Researcher: A phenylalanine on a helix of the target is the site's most distinctive residue, a greasy ring among mostly polar neighbours. The target is a CopC domain-containing protein from Hyphomicrobium sp. GJ21.

Its sequence: MSKIRTLMFLGAVNLAGLSSAAVAHPKLIGTMPEANAVVTTGPSEIRLIFSERLEPSFSGAELKTQAGQKVDAGKAASDAKDTKQLVIPLPSPLPAGTYNVDWHAVAADSHPVKGSFSFTVKP

The starting design, a 66-residue minibinder: QSVTASEAYDQLVRYFGDEEIAEELMRIFKERYPWIFEGKDDLNYDELQAFLRLAYNLYKRMVAQQ

Modelled complex:
């Protein structure tokens, strides 16, 4: 077993615990539509608002109907005016129904974070 | 040219000059960011550059454990 593999194993297990100073993990601080919102018109995009800047290349979301069917969504991109926001365009109008959003993000410092929320589009 | 998970490994070997480092970094990537390689789409040039940035940041943290 090489010194590199031993170091990587121990370091990987303790990476988050060995950092100095206060470590701020990225937090989702808001969404549009808001979690559990009921909207009258299907949105043209989903926005995820974070506490820190993200790496948009490896951040995104999967949108599903309540029945579990995947709904087409565009690639996540950073908002041009606020790089703490991810924008996921929706290429087609959403029919009435309840939608689940499973999102994942990578902070610029490499920490992953993920979560989910739902919203409903009225008939 | 597309970049697959196999091509991502080869890029790490070229970048770090060490297969053992590349293997460990790929293991960490698959564990921490499983979605990066779950799709069938290959990484484009910008995504590869972002991948290499993440890999280097992880490597720096591993070396700093010494």
């Amino acid at each position: 077993m090489s010194k590199i593999r031993t170091l990587m194993f121990l370091g990987a297990v303790n990476l988050a615990g060995l950092s100095s100073a206060a470590v701020a993990h990225p937090k989702l601080i808001g969404t549009m539509p808001e979690a559990n919102a009921v909207v009258t018109t299907g949105p043209s995009e989903i926005r995820l608002i974070f506490s820190e800047r993200l790496e948009p290349s490896f951040s995104g979301a999967e949108l599903k109907t309540q029945a579990g069917q995947k709904v087409d969504a565009g690639k996540a991109a950073s908002d041009a005016k606020d790089t703490k926001q991810l924008v996921i365009p929706l290429p087609s109008p959403l029919p009435a129904g309840t939608y689940n959003v499973d999102w994942h993000a990578v902070a610029a410092d490499s920490h992953p974070v993920k979560g989910s929320f739902s919203f409903t589009v009225k008939p | 040219q597309s970049v697959t998970a196999s091509e991502a490994y080869d890029q790490l070997v070229r970048y770090f000059g060490d297969e053992e480092i590349a293997e460990e970094l790929m293991r960490i990537f698959k564990e921490r960011y499983p979605w990066i390689f779950e799709g069938k789409d290959d990484l484009n040039y910008d995504e590869l550059q972002a991948f290499l940035r993440l890999a280097y940041n992880l490597y720096k943290r591993m070396v700093a454990q010494q």

Modeller: The structures and binding effects we discuss are inferred by computation, not observed. That ring is the target's F58, and the starting design has no reliably predicted position on the target.

Researcher: The first step mutates the binder with S2->T + I36->V + N57->V. What happens?

Modeller: Predicted binding is improved, and this becomes the running best. A pose emerges in which V36, in a binder loop, rests on target F58, while V57, in helix 3, lies against target D109. T2 makes no lasting contact. The compact valines plausibly fit these surfaces, but no single mutation can take the credit.

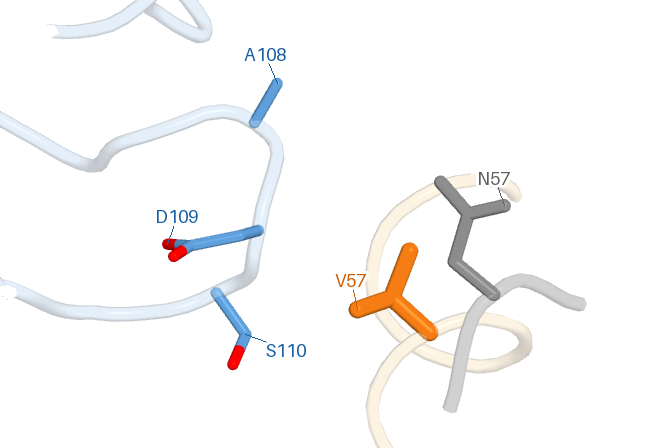
N57->V near target A108, D109 and S110, with the old side chain gray, the new one orange and the target's residues blue. Here and below, any dashes link polar atoms that lie close in one sampled model; the text goes by what most predictions agree on, which may be fewer bonds.

Researcher: What about Y33->F + W35->N + A50->K?

Modeller: That is expected to hurt greatly, and no reliable pose remains. In the running best, loop residue Y33 lies against target V106, S110 and P112 and hydrogen-bonds to the S110 backbone. Its neighbour W35 bonds to the target's F58 backbone and covers H104 and V106, while A50 in helix 3 touches F58. Losing a hydroxyl, losing a large ring or crowding F58 with lysine could each contribute.

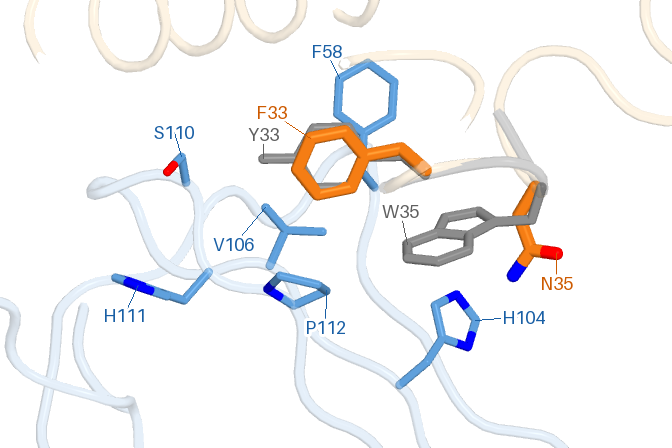
Y33->F + W35->N laid onto the earlier pose, with target F58, H104, V106, S110 and P112.

Researcher: And W35->T + V36->E + F51->M?

Modeller: The variant is far inferior by the score, with no dependable placement. All three original residues meet target F58. Threonine probably cannot span the surface that tryptophan covers, and glutamate brings a charge to a nonpolar contact. Methionine's share is unclear.

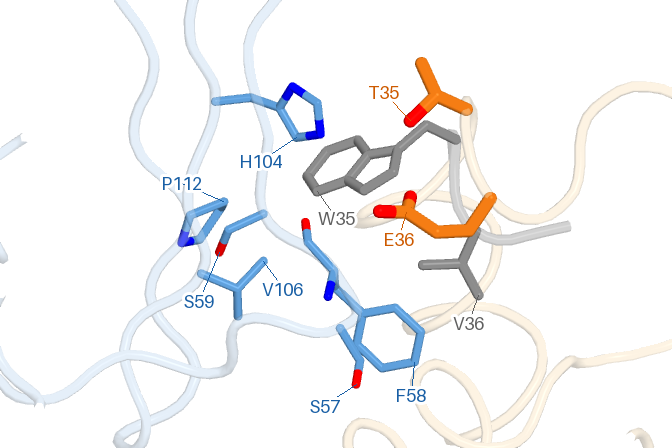
W35->T + V36->E laid onto the earlier pose, with target F58, H104, V106 and P112.

Researcher: How does W35->F + E47->V + Q65->M fare?

Modeller: It is predicted to bind much more weakly, and its position becomes uncertain. Phenylalanine is aromatic but smaller than tryptophan, and lacks the ring NH that could bond to the target's F58 backbone. However, binder E47 also leans on F58, so its replacement may matter too. Q65 has no regular contact to lose.

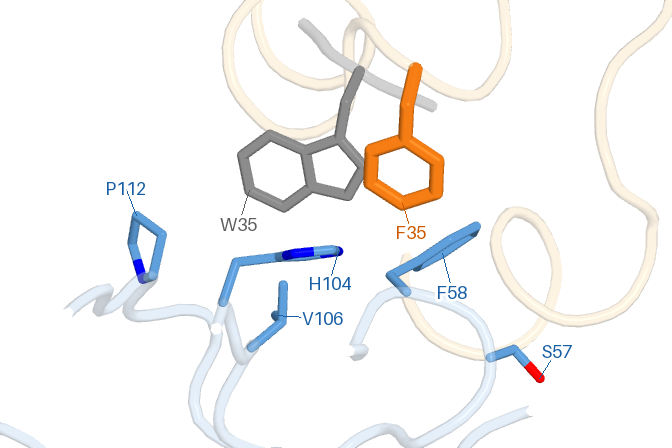
W35->F laid onto the earlier pose, with target F58, H104, V106 and P112.

Researcher: Next is W35->N + A50->R + Q66->V.

Modeller: These are predicted to destabilize the complex severely, leaving no trustworthy pose. Asparagine can donate a hydrogen bond but offers little surface to target H104 and V106. Arginine may be too long for alanine's place beside target F58, and the terminal Q66, which touches target L7, changes as well.

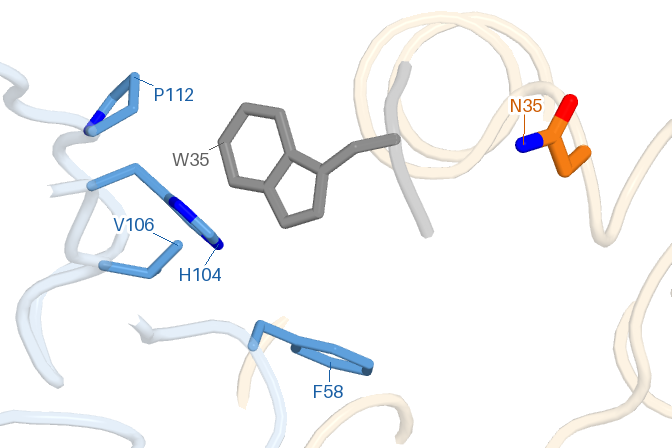
W35->N laid onto the earlier pose, with target F58, H104, V106 and P112.

Researcher: What comes of A22->G + E47->Q + L58->I?

Modeller: This design is predicted to bind more tightly and takes over as the running best. The pose shifts. Where binder E47 lay against target F58, Q47 lies against target S57 and hydrogen-bonds to its backbone. An amide can donate a bond that a charged glutamate cannot, which may help, though Q47 is not tested alone. Binder I58 touches target S110 as leucine did, and position 22 makes no persistent contact either way.

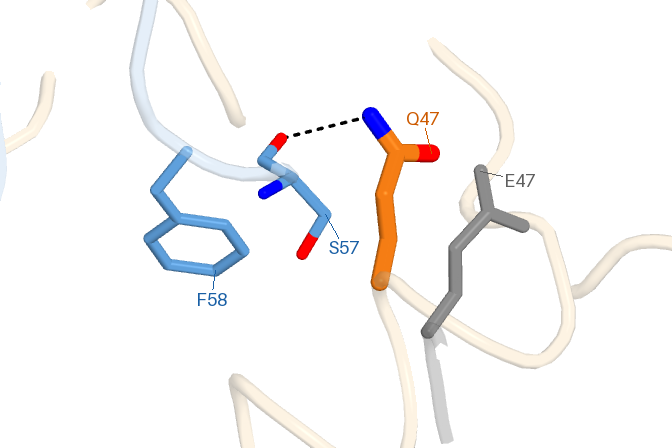
E47->Q with target S57 and F58.

Researcher: Now L54->M + V57->P + I58->L, all in the binder's helix 3.

Modeller: Predicted binding is sharply reduced. L54 reaches target E55, F58, V106 and S110, whereas M54 retains only F58 and S110 in a shifted pose. Binder positions 57 and 58 let go of target D109 and S110. Binder R32 also loses its bond to S110, and F51 its contact with target F58. Proline lacks the backbone NH a helix needs, so distortion is a reasonable suspicion.

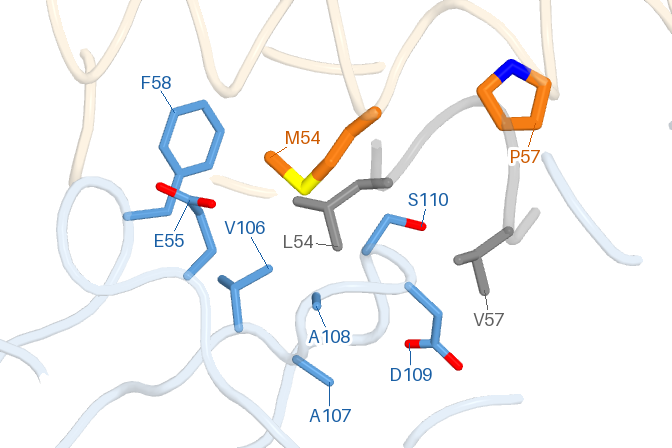
L54->M + V57->P with target E55, F58, V106, D109 and S110.

Researcher: What does I21->M + N44->H + D46->M do?

Modeller: It is inferior by the score. The pose moves, and binder position 21, in helix 2, loses its packing against target I4 and M8. The backbone hydrogen bond from binder position 46 to target S57 gives way to a glancing touch, while position 44 only grazes target K75, before and after. Aspartate often stabilizes the start of a helix, so D46 may hold that backbone in place.

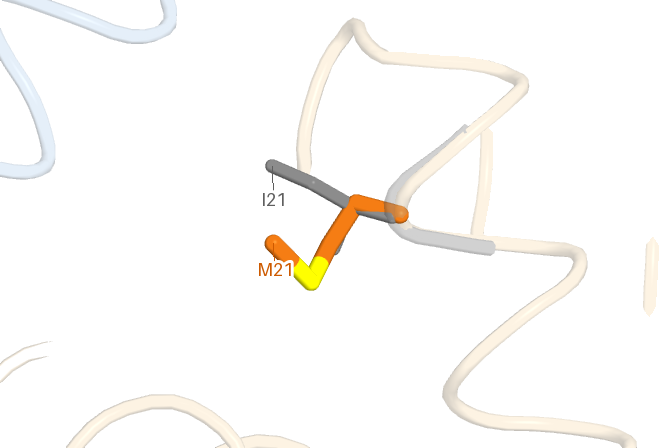
I21->M with the old binder laid onto the new pose and no target residue close enough to draw.

Researcher: And D42->T by itself?

Modeller: It is expected to help, and the running best now carries it. Neither residue at this position in the binder's second strand stays in touch with the target, so the contacts don't explain the gain. Threonine's general preference for strands is one possibility.

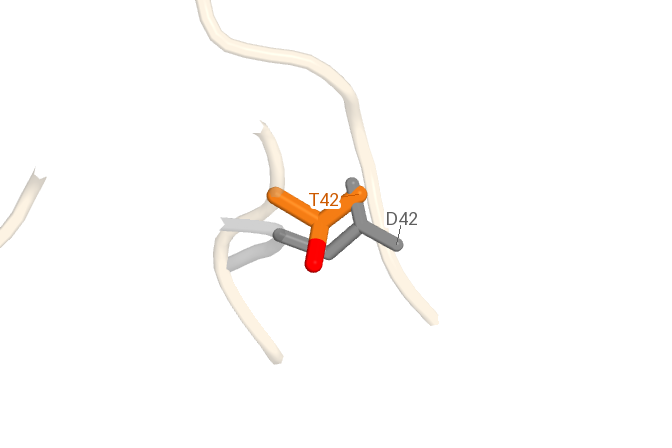
D42->T, with no target residue close enough to draw.

Researcher: Then A5->L + F37->Y + F51->Q?

Modeller: The combination is predicted to stabilize the complex substantially, making it the running best. Loop residue Y37 settles against target F58, where F37 had no sustained contact, while Q51 only brushes the ring that F51 pressed on. Binder Q47 gains contact with F58, and binder F29 loses it. W35 gives up a hydrogen bond to target H104 but picks up packing on P112 and K114. L5 stays clear of the target. I infer a better fit around F58, without knowing which mutation drives it.

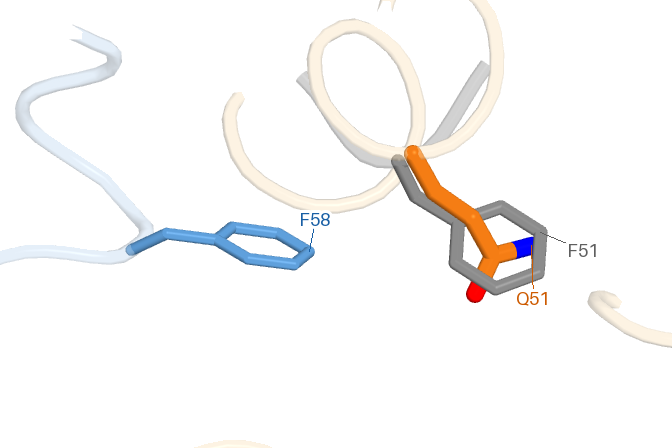
F51->Q beside target F58, with the old binder laid onto the new pose.

Researcher: What about the binder's I58->Y?

Modeller: Predicted binding is essentially unchanged, so isoleucine stays. Tyrosine only skims target S110, on which isoleucine rests. Binder R32 switches its hydrogen bond to the S110 backbone and loses P112, W35 loses target K114, and L54 gains target A108. The gains and losses seem to cancel.

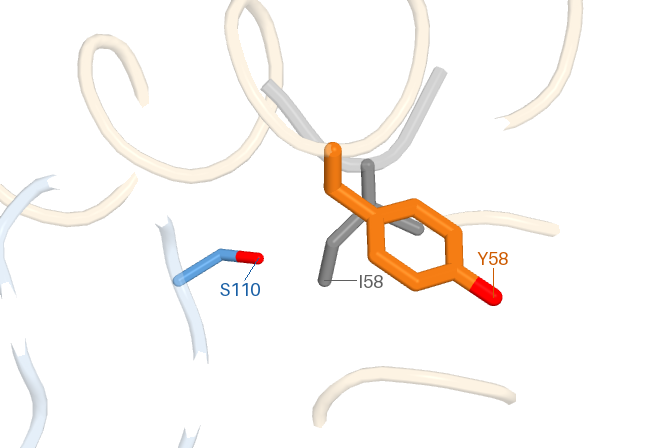
I58->Y with target S110.

Researcher: How about Y33->N + D46->E + R61->Y?

Modeller: Predicted binding is greatly reduced, and no pose is convincing. Y33 now spans target F58, V106 and P112 while bonding to the S110 backbone, a reach asparagine lacks. R61 in helix 3 hydrogen-bonds to target S110 and the D109 backbone, which tyrosine is unlikely to reproduce. The link from binder D46 to target S57 may suffer too.

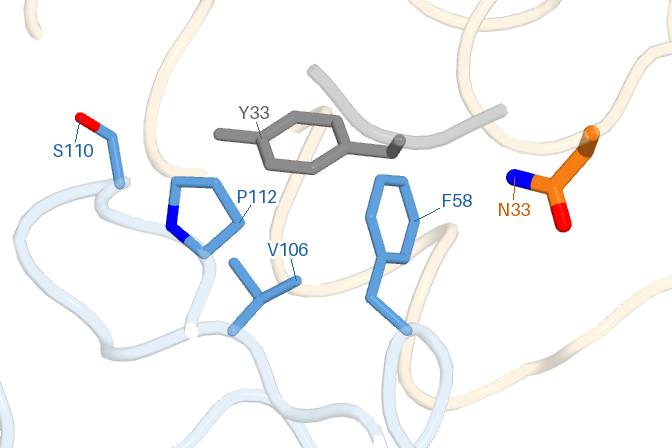
Y33->N laid onto the earlier pose, with target F58, V106, S110 and P112.

Researcher: And W35->Q alone?

Modeller: That one mutation is expected to hurt badly, and the binder no longer has a reliable placement. Tryptophan bonds to the target's F58 backbone while covering H104, P112 and K114. Glutamine has a donor without the broad ring, and the earlier phenylalanine had a ring without the donor. This position probably needs both, though only glutamine is tested in isolation.

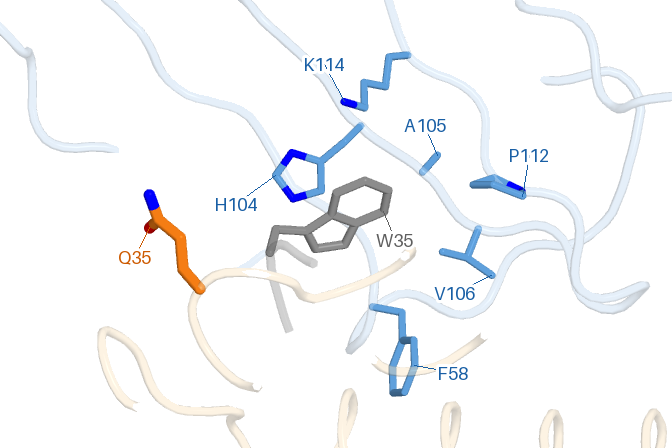
W35->Q laid onto the earlier pose, with target F58, H104, P112 and K114.

Researcher: What follows from D18->L + A50->E + K60->G?

Modeller: The result is predicted to bind far more weakly, with no credible pose. A50 fits against target E55 and F58, so glutamate would add bulk and put like charges together. Lysine and arginine there also belonged to much poorer variants, suggesting limited room, but each came with other mutations. K60 has no stable target contact, though glycine could loosen helix 3. Loop residue D18 merely grazes target K3.

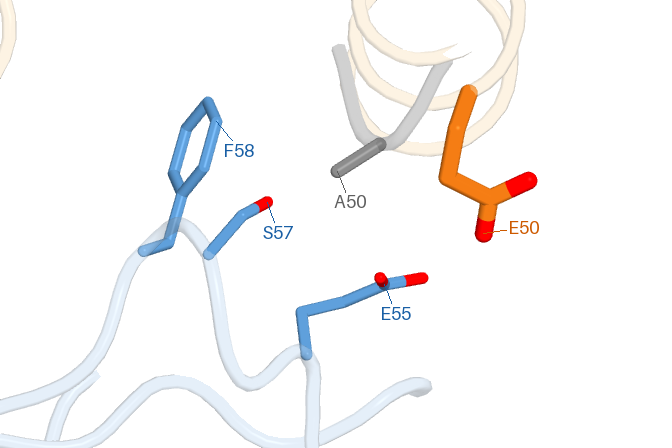
A50->E laid onto the earlier pose, with target E55, S57 and F58.

Researcher: What does D18->S give?

Modeller: It is about level by the score, and the running best keeps aspartate. The faint contact with target K3 disappears, so it apparently contributes little.

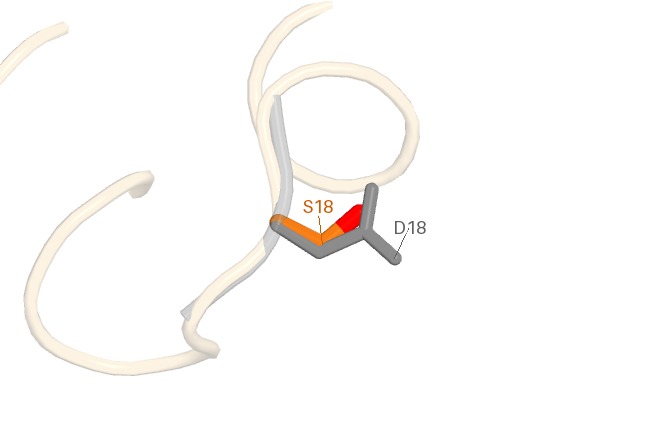
D18->S with the old binder laid onto the new pose and no target residue close enough to draw.

Researcher: And Y33->M?

Modeller: On its own, it is predicted to destabilize the complex greatly, leaving the pose unresolved. Methionine is hydrophobic, but has neither tyrosine's flat ring to lay against target F58, V106 and P112 nor the hydroxyl that probably bonds to the S110 backbone. The earlier phenylalanine and asparagine variants are consistent with a need for both features.

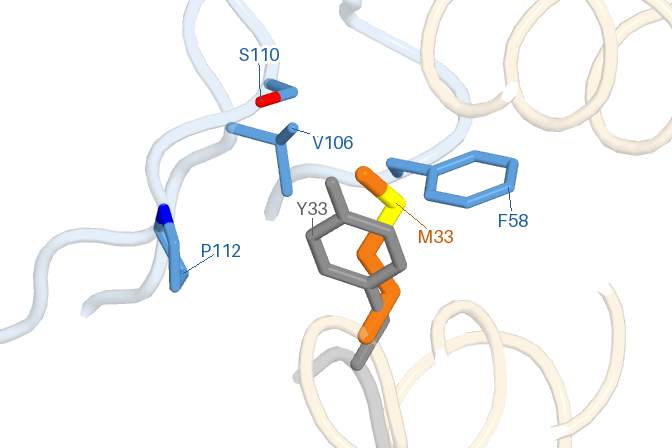
Y33->M laid onto the earlier pose, with target F58, V106, S110 and P112.

Researcher: Which design is best overall?

Modeller: The one carrying S2->T + A5->L + A22->G + I36->V + F37->Y + D42->T + E47->Q + F51->Q + N57->V + L58->I. It is far superior to the start by the score, and its interface is predicted with confidence.

Its sequence: QTVTLSEAYDQLVRYFGDEEIGEELMRIFKERYPWVYEGKDTLNYDQLQAQLRLAYVIYKRMVAQQ

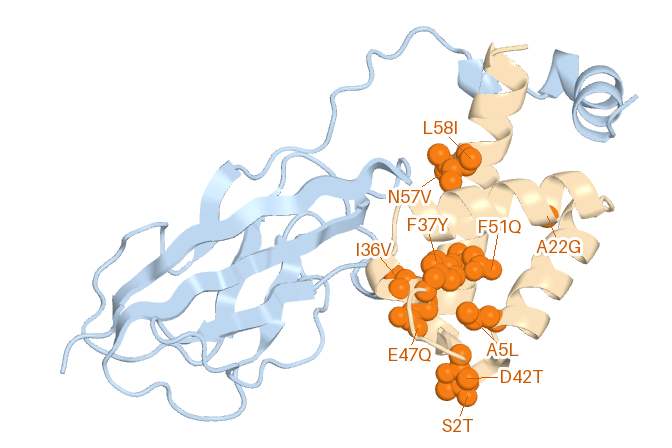
The final complex, with the target pale blue, the binder pale orange and side chains that differ from the start as orange spheres.

Researcher: So what does this target want from a binder?

Modeller: The predictions favor two aromatic side chains that can also hydrogen-bond, Y33 and W35 in the binder's loop. They cover the target's strands around V106, H104 and P112 and bond to the backbones of S110 and F58, respectively. These have the clearest support, since a single replacement of either is very costly.

The favored design also encloses target F58 with the binder's V36, Y37, Q47, small A50 and branched L54. Polar contacts line the rim: binder Q47 and the D46 backbone bond to target S57, R53 forms a salt bridge with target E55, R32 bonds to target S110, and R61 to both S110 and the D109 backbone. Binder V57 and I58 rest on that same target pair, and I21 touches target K3. Binder positions 18 and 58 tolerate at least some change.

Above all, the predictions argue against replacing Y33 or W35. More tentatively, because the evidence comes from combined mutations, they advise avoiding long charged residues at binder position 50, a charge at 36, and proline or glycine within helix 3.